The target was the biopolymer transporter ExbD from an Acidobacteriota bacterium, possibly a single domain of it: MRNRQQSQQSRTIVIQIVWTTNGQPPALKINQENVRWEDLETRLAEIYLKRAEKVAFVRGDADVDFQYVADVIDVAHHAGVERIGLLTEQPESGGE

The starting binder was an antibody Fv: VH: EVQLQQSGAELVRPGASVKLSCTASGFSLNVNSIHWVKQRPEQGLEWIGRIFAGFGITEYDPSFQGKATITADTSSNTAYLELSSLTSEDTAVYYCTRVTYYLPGGRAYWGQGTSVTVSS VL: DIQMTQSPASLSASVGETVTITCRASGNIYNRLAWYQQKQGKSPQLLVYNSYPSLDGVPSRFSGSGSGTQYSLKINSLQPEDFGSYYCQHYYNGPPLTFGGGTKLEVK

Co-folded model of the target and the binder:
């Protein structure tokens, strides 16, 4: 009764940029938790103060303007994240 | 609710040092950066540097290397700017600021400024 | 490091006029640019940033535009409270966060 997806998600931080409506900023999630844009830097800092590895992944919905993806990357760098990977789909099974 | 309260005006002599303070309320310096900005009389704004105390990150504009030292005490939620070997070029108002304008819905909060006058 | 060149250094205008202030970056800053207003004796206040519409409480008569190395702040139909100094600042790729030299907007 194994679940491969759970083992792949155990320590990965994924910032999701979720399309909402034209002309409005997208919604944000860190893993499964909603976060407001104005809180993103603080929430990432809280997370990464407790982690040795400063690595995050960013995934945006297909309809999200790339400017918002770039904004999230900028915020993550300002919050002390050192390496940021971009995801176009579900996380790949290693060996990217 | 967010406030940055800066220390009072300073009158100091050339060659001395001064340490300015900036106390934050409404947010924690442990997980938020504080920036310092200089403005000489009738001049523009110059970014000095920033501190992100929780990560031990301090960054400076190259022109302030060796002049400015930025520190913080997270237990008192206070950031500090120390200026050394003061000259007349250091006479200015010094601001601390917290900025998130690189975000949708971003804001900038500024302290009231501290005036430093280097003697005579 | 990216240098910001702001123009004009000073500008006289009347209430009701439309004015434009410009900033040129020495390299591409990918719309990572903010505009500040500073009134005499006060701290700077963030007005707009080119990646997003005006912030809460900023009148719609302020608008930013530009891309690459060229950016502008436009103020439509100046009001008496709009006179003061204006600064651009880039925030591309983290520190240093360089300011433009400023524009003093004076009533004519």
């Amino acid at each position: 009764m194994r679940n491969r997806q759970q083992s792949q998600q155990s320590r990965t931080i994924v910032i999701q940029i979720v399309w909402t409506t034209n002309g409005q900023p997208p919604a944000l999630k860190i893993n499964q938790e909603n976060v407001r844009w104005e809180d993103l830097e603080t929430r990432l800092a809280e997370i990464y103060l407790k982690r040795a590895e400063k690595v995050a992944f960013v995934r945006g919905d297909a309809d999200v303007d790339f400017q918002y993806v770039a904004d999230v990357i900028d915020v993550a760098h300002h919050a002390g994240v050192e390496r940021i990977g971009l995801l176009t789909e579900q996380p790949e099974s290693g060996g990217e | 609710e967010v406030q940055l309260q800066q220390s009072g005006a300073e009158l100091v002599r050339p060659g001395a040092s001064v340490k300015l303070s900036c106390t934050a309320s409404g947010f924690s310096l442990n997980v938020n950066s504080i920036h310092w900005v200089k403005q000489r009389p009738e001049q523009g704004l110059e970014w000095i540097g920033r501190i992100f105390a929780g990560f031990g990150i301090t960054e400076y504009d190259p022109s302030f290397q060796g002049k400015a030292t930025i520190t913080a005490d997270t237990s008192s939620n206070t950031a500090y700017l120390e200026l050394s070997s003061l000259t007349s070029e250091d006479t200015a108002v010094y601001y601390c600021t917290r900025v998130t304008y690189y975000l949708p819905g971003g804001r900038a909060y500024w302290g009231q400024g501290t005036s430093v006058t280097v003697s005579s | 490091d990216i240098q910001m060149t702001q123009s004009p250094a000073s500008l006289s205008a009347s209430v009701g006029e439309t004015v434009t202030i410009t900033c040129r970056a020495s390299g591409n800053i990918y719309n990572r640019l903010a505009w500040y207003q500073q009134k005499q004796g006060k701290s700077p206040q963030l007005l707009v940033y080119n990646s997003y519409p005006s912030l809460d409480g900023v009148p719609s008569r302020f608008s930013g535009s530009g891309s690459g190395t060229q950016y502008s702040l436009k103020i439509n139909s100046l009001q008496p409270e709009d006179f003061g100094s204006y600064y651009c600042q880039h925030y591309y790729n983290g520190p240093p966060l360089t300011f433009g030299g400023g524009t003093k907007l004076e009533v004519k």

The site lay mainly on two helical stretches of ExbD, Trp37 to Leu49 and Gln67 to Ala79, bordered by loop residues such as Pro25, Lys54 and Gly80. It mixed nonpolar side chains with acidic ones, including Glu41, Asp71 and Asp74. Binder residues are marked HC (heavy chain) or LC (light chain) and numbered sequentially along each chain, not by an antibody scheme; unmarked residues belong to the target. All structures and binding outcomes here were predicted, and none was measured.

The first design carried LC Tyr30His, and its predicted effect on binding was neutral. Neither ring at this CDR-L1 position kept a steady contact with the target, which probably explains the indifference. LC Tyr52 stopped packing against Asp71 at no evident cost, and the starting binder remained the running best.

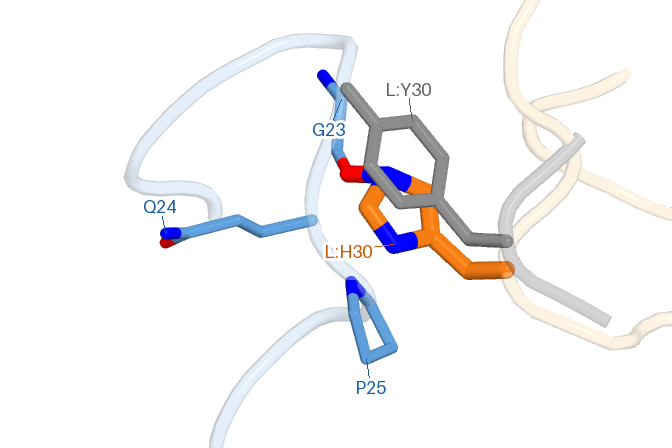
LC Tyr30His near Gly23, Gln24 and Pro25, with the old binder laid onto the new pose; the old side chain is gray, the new one orange and the target's residues blue. In every panel, a dashed line is a polar contact in that particular model; a bond that most other predictions lack is treated as absent in the text.

With HC Phe52Leu introduced, the predicted affinity rose. In CDR-H2, the phenylalanine had rested against Ala45, His78 and Ala79, whereas leucine packed only on Ala79. Elsewhere, LC Arg32 hydrogen-bonded to the backbone of Gln67, the backbone of LC Asn93 bonded to Asp74, and LC Pro95 met His78. A few contacts were lost, including the hydrogen bond from HC Tyr102 to Glu41. The smaller side chain may have let the Fv settle more comfortably, and this design became the running best.

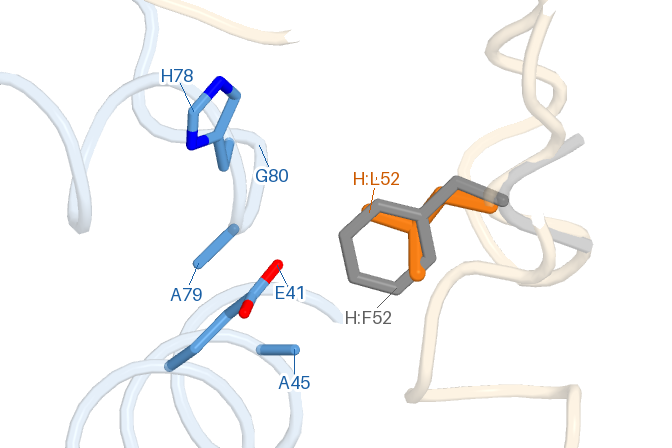
HC Phe52Leu among Glu41, Ala45, His78, Ala79 and Gly80.

The next design paired HC Gly54Ile with LC Gly94Asp and was predicted to bind far more weakly than the running best. No reliable pose emerged. HC Gly54, in CDR-H2, had only grazed Leu49, and LC Gly94, in CDR-L3, had brushed Asp74 and His78. Glycine permits tight turns and close approach, and an aspartate near Asp74 risks repulsion, so either replacement could have been responsible. Both were dropped.

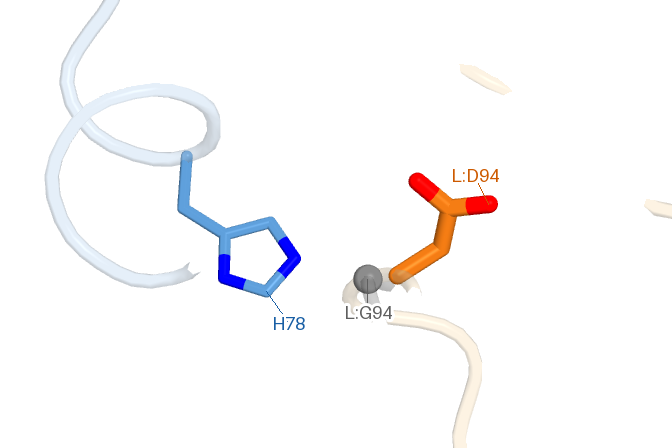
LC Gly94Asp beside His78, with the variant laid onto the earlier design's pose.

A design with HC Tyr102Phe and LC Arg32Tyr was expected to come out far behind the running best, and it too could not be placed with confidence. HC Tyr102, in CDR-H3, had packed on Val75 and His78 and hydrogen-bonded to the latter. LC Arg32, in CDR-L1, had formed a salt bridge with Asp71 alongside its bond to the Gln67 backbone. The discarded pair removed a hydroxyl and a positive charge together, leaving their separate costs unknown.

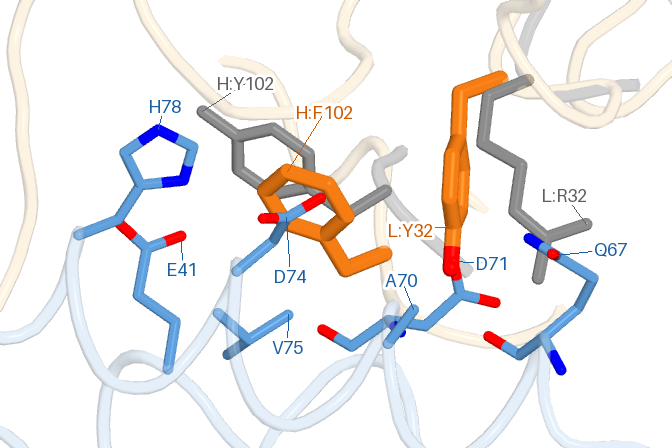
HC Tyr102Phe and LC Arg32Tyr laid onto the earlier design's pose, with Glu41, Gln67, Ala70, Asp71, Asp74, Val75 and His78.

The computed effect of HC Phe55Met on binding was favorable. At this CDR-H2 position, methionine kept the ring's packing against Tyr48, Leu49, Lys54 and Gly80, though not against Ala45. HC Val31 gained contact with Thr42, while the light-chain hydrogen bonds to Gln67 and Asp74 lapsed. A flexible nonpolar chain perhaps followed this helix end better than a rigid ring, although the contacts alone did not account for the gain. The replacement joined HC Leu52 in the running best.

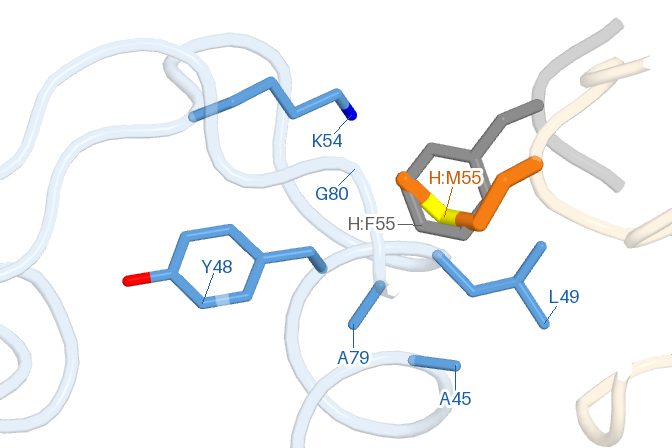
HC Phe55Met against Ala45, Tyr48, Leu49, Lys54, Ala79 and Gly80.

With HC Thr100Tyr in CDR-H3, the modelled affinity held steady. Both residues packed against Glu38, so the larger ring found no new partner. HC Tyr102 picked up packing on Asp71 and Asp74 and a hydrogen bond to Asp74, but these brought no net advantage, and the threonine stayed.

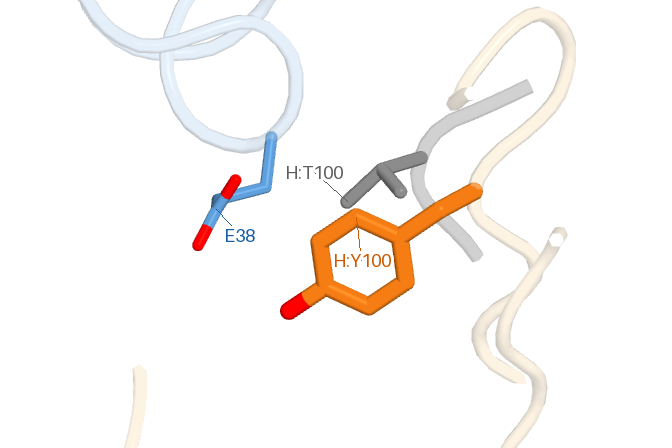
HC Thr100Tyr next to Glu38.

Against the running best, HC Tyr101Phe was predicted to be weaker. The tyrosine, also in CDR-H3, had made only glancing contact with Val75, and phenylalanine held no lasting contact at all. A polar tip may have suited this acidic neighborhood, but no lost hydrogen bond was seen to explain the decline. The replacement was set aside.

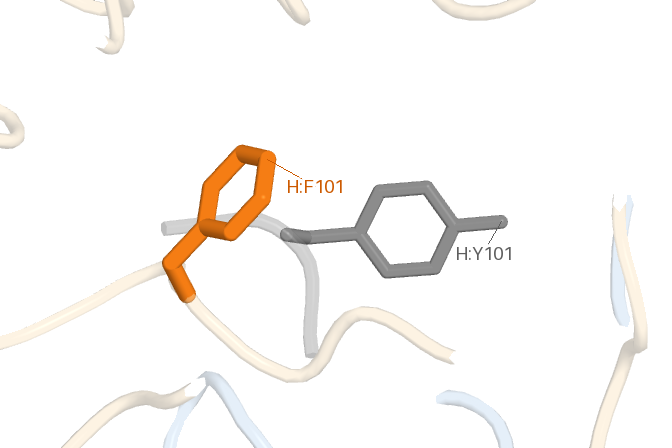
HC Tyr101Phe, with the old binder laid onto the new pose and no target residue near enough to draw.

HC Val31Ala together with HC Arg50Asp was expected to finish far behind the running best, and gave no dependable pose. The CDR-H1 valine had lain against Thr42, Ala45, Glu46 and Leu49. The CDR-H2 arginine had formed a salt bridge with Glu41 and a hydrogen bond to the His78 backbone. Alanine offered less packing surface, and aspartate would have faced Glu41 with a like charge. Either could have been costly, and neither was kept.

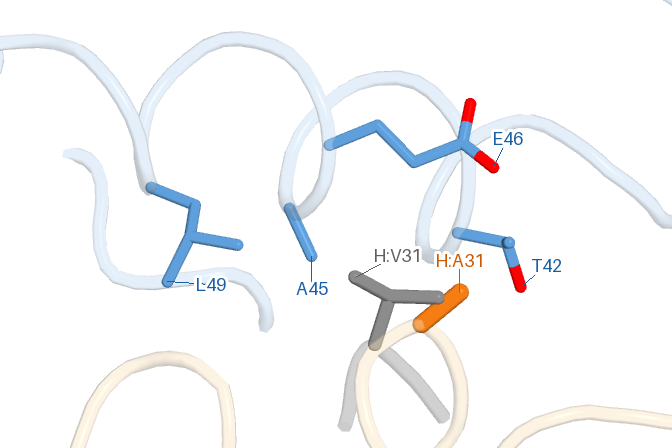
HC Val31Ala laid onto the earlier design's pose, with Thr42, Ala45, Glu46 and Leu49.

The predicted effect of combining HC Gly54Leu and HC Gly105His was severely detrimental, with the complex left unresolved. These glycines had sat at the margins of Leu49 and Glu38, respectively. Bulk at HC position 54 had again accompanied a lost pose, suggesting a need for space or backbone freedom there, but it was never tried alone. Both glycines stayed in the running best.

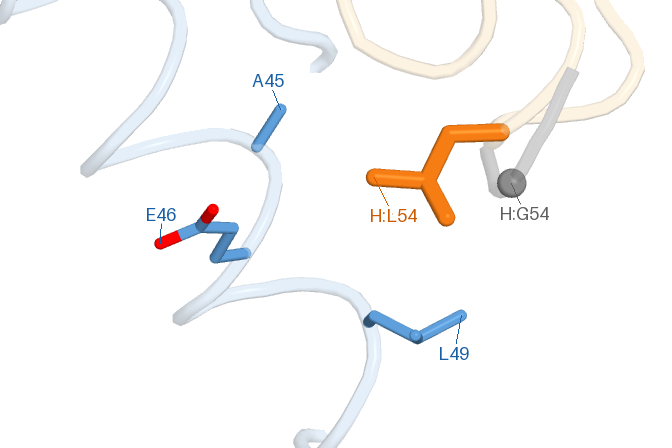
HC Gly54Leu near Ala45, Glu46 and Leu49.

With HC Pro104Gly introduced, the computed affinity fell. The proline ring had packed against Pro25 and Trp37, and glycine maintained no contact with the target. The replacement removed nonpolar surface and probably loosened CDR-H3 as well, so proline was retained.

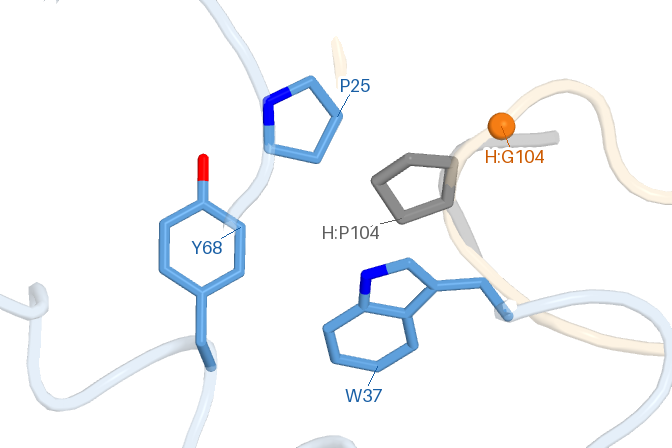
HC Pro104Gly with Pro25, Trp37 and Tyr68.

HC Ser33Arg was modelled as far weaker than the running best, with no trustworthy binding arrangement. The CDR-H1 serine had hydrogen-bonded to Glu41. Arginine might seem a natural partner for that carboxylate, but it is much longer, and HC Arg50 already paired with Glu41. Crowding or repulsion between the arginines plausibly outweighed any attraction, and serine stayed.

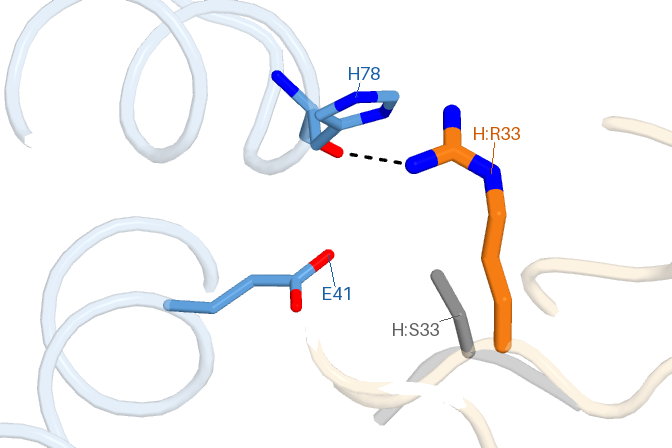
HC Ser33Arg beside Glu41 and His78.

HC Asn32Leu was expected to trail the running best. In CDR-H1, asparagine had both packed on Thr42 and hydrogen-bonded to it; leucine, unable to make that bond, leaned on Glu41 instead. HC Val31 lost Ala45 and HC Leu52 lost Ala79. A new salt bridge from HC Arg98 to Glu41 and the restored bond from LC Arg32 to Gln67 apparently did not compensate, and the design was not pursued.

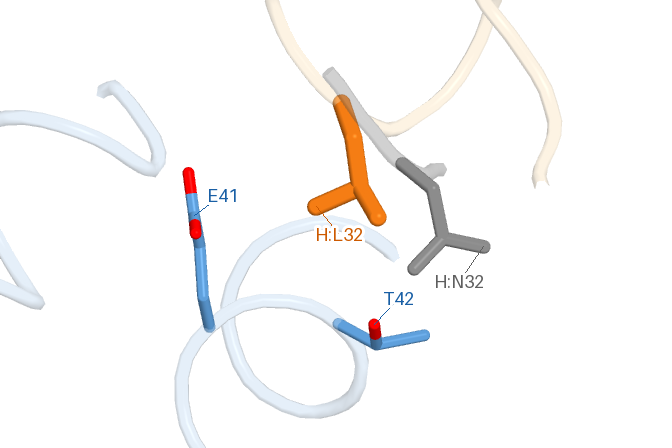
HC Asn32Leu with Glu41 and Thr42.

The joint effect of HC Tyr101Lys and HC Gly105Ala on predicted binding was favorable. Where tyrosine had merely skimmed Val75, lysine packed against it and formed a salt bridge with Asp74. Alanine gave up the glycine's faint contact with Glu38. HC Tyr102 gained packing on Asp71, HC Pro104 left Pro25, and HC Arg107 came near the like charge of Arg36. The salt bridge was an attractive explanation, but alanine may also have steadied the loop, and neither replacement was isolated. Both entered the running best.

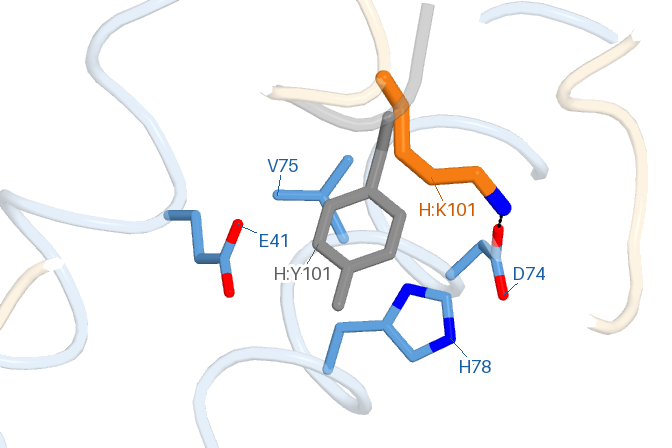
HC Tyr101Lys among Glu41, Asp74, Val75 and His78.

With LC Asn93Thr in CDR-L3, the predicted affinity was essentially unchanged. Both small polar residues lay at the fringe of Asp74. LC Tyr92 gained a hydrogen bond to Gln67 without shifting the outcome, and asparagine was kept.

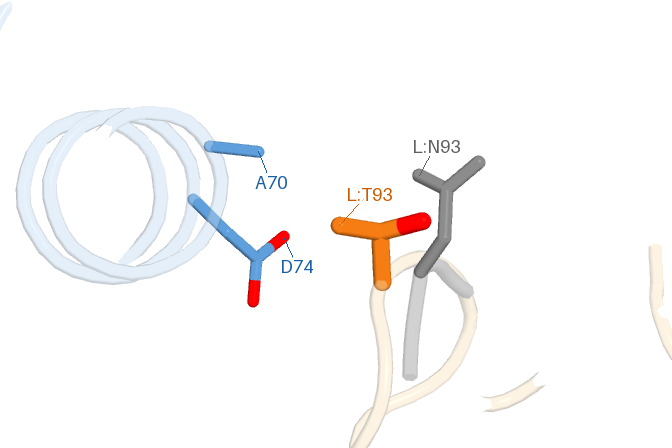
LC Asn93Thr near Ala70 and Asp74.

Compared with the running best, HC Asn32Leu plus HC Ile57Leu was computed to be far weaker and yielded no convincing pose. The pair removed the asparagine's hydrogen bond to Thr42 and reshaped a CDR-H2 side chain that had lightly touched His78, Ala79 and Gly80. HC Asn32Leu had done less harm alone, so the deeper loss could have reflected HC Ile57Leu, the combination or the intervening changes in CDR-H3. Neither was adopted.

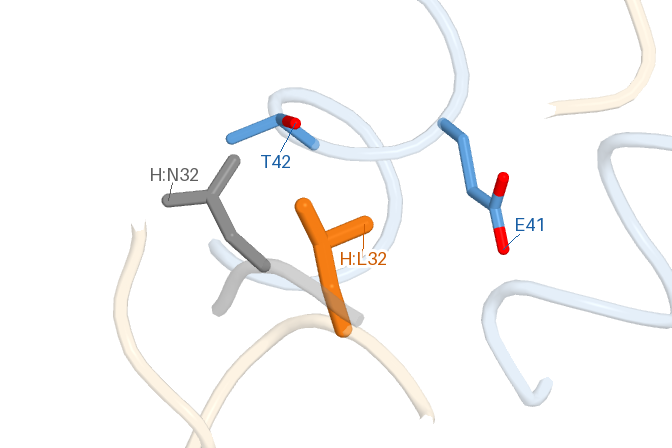
HC Asn32Leu and the target's Glu41 and Thr42.

The best design overall carried HC Phe52Leu, HC Phe55Met, HC Tyr101Lys and HC Gly105Ala. It had a confidently modelled interface and was predicted to bind far better than the starting Fv.

Its sequence was: VH: EVQLQQSGAELVRPGASVKLSCTASGFSLNVNSIHWVKQRPEQGLEWIGRILAGMGITEYDPSFQGKATITADTSSNTAYLELSSLTSEDTAVYYCTRVTKYLPAGRAYWGQGTSVTVSS VL: DIQMTQSPASLSASVGETVTITCRASGNIYNRLAWYQQKQGKSPQLLVYNSYPSLDGVPSRFSGSGSGTQYSLKINSLQPEDFGSYYCQHYYNGPPLTFGGGTKLEVK

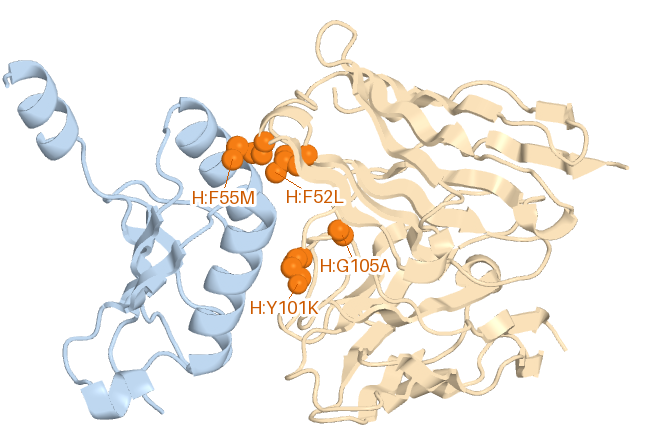
The whole final complex, with the target pale blue, the binder pale orange and the side chains that differ from the start as orange spheres.

For this target, the predictions favored aliphatic side chains on the patch around Ala45, Leu49 and Ala79. HC Leu52 and HC Met55 each outdid phenylalanine, and HC Val31 packed alongside them. Thr42 and Glu41 were best met by the small hydrogen-bonding residues HC Asn32 and HC Ser33, and proline was preferred to glycine at HC position 104. In the final model, positive charges answered the acidic residues: HC Arg50 paired with Glu41, HC Lys101 with Asp74, HC Arg107 with Asp39, and LC Arg32 with Asp71. HC Tyr102 packed on Trp37 and hydrogen-bonded to Asp71.

The predictions disfavored arginine at HC position 33, leucine at HC position 32 and phenylalanine at HC position 101. On the less certain evidence of paired replacements, they also argued against bulk at HC position 54 and against removing the arginines facing Glu41 and Asp71. Positive charge appeared to suit this surface only where there was room for it and a carboxylate within reach.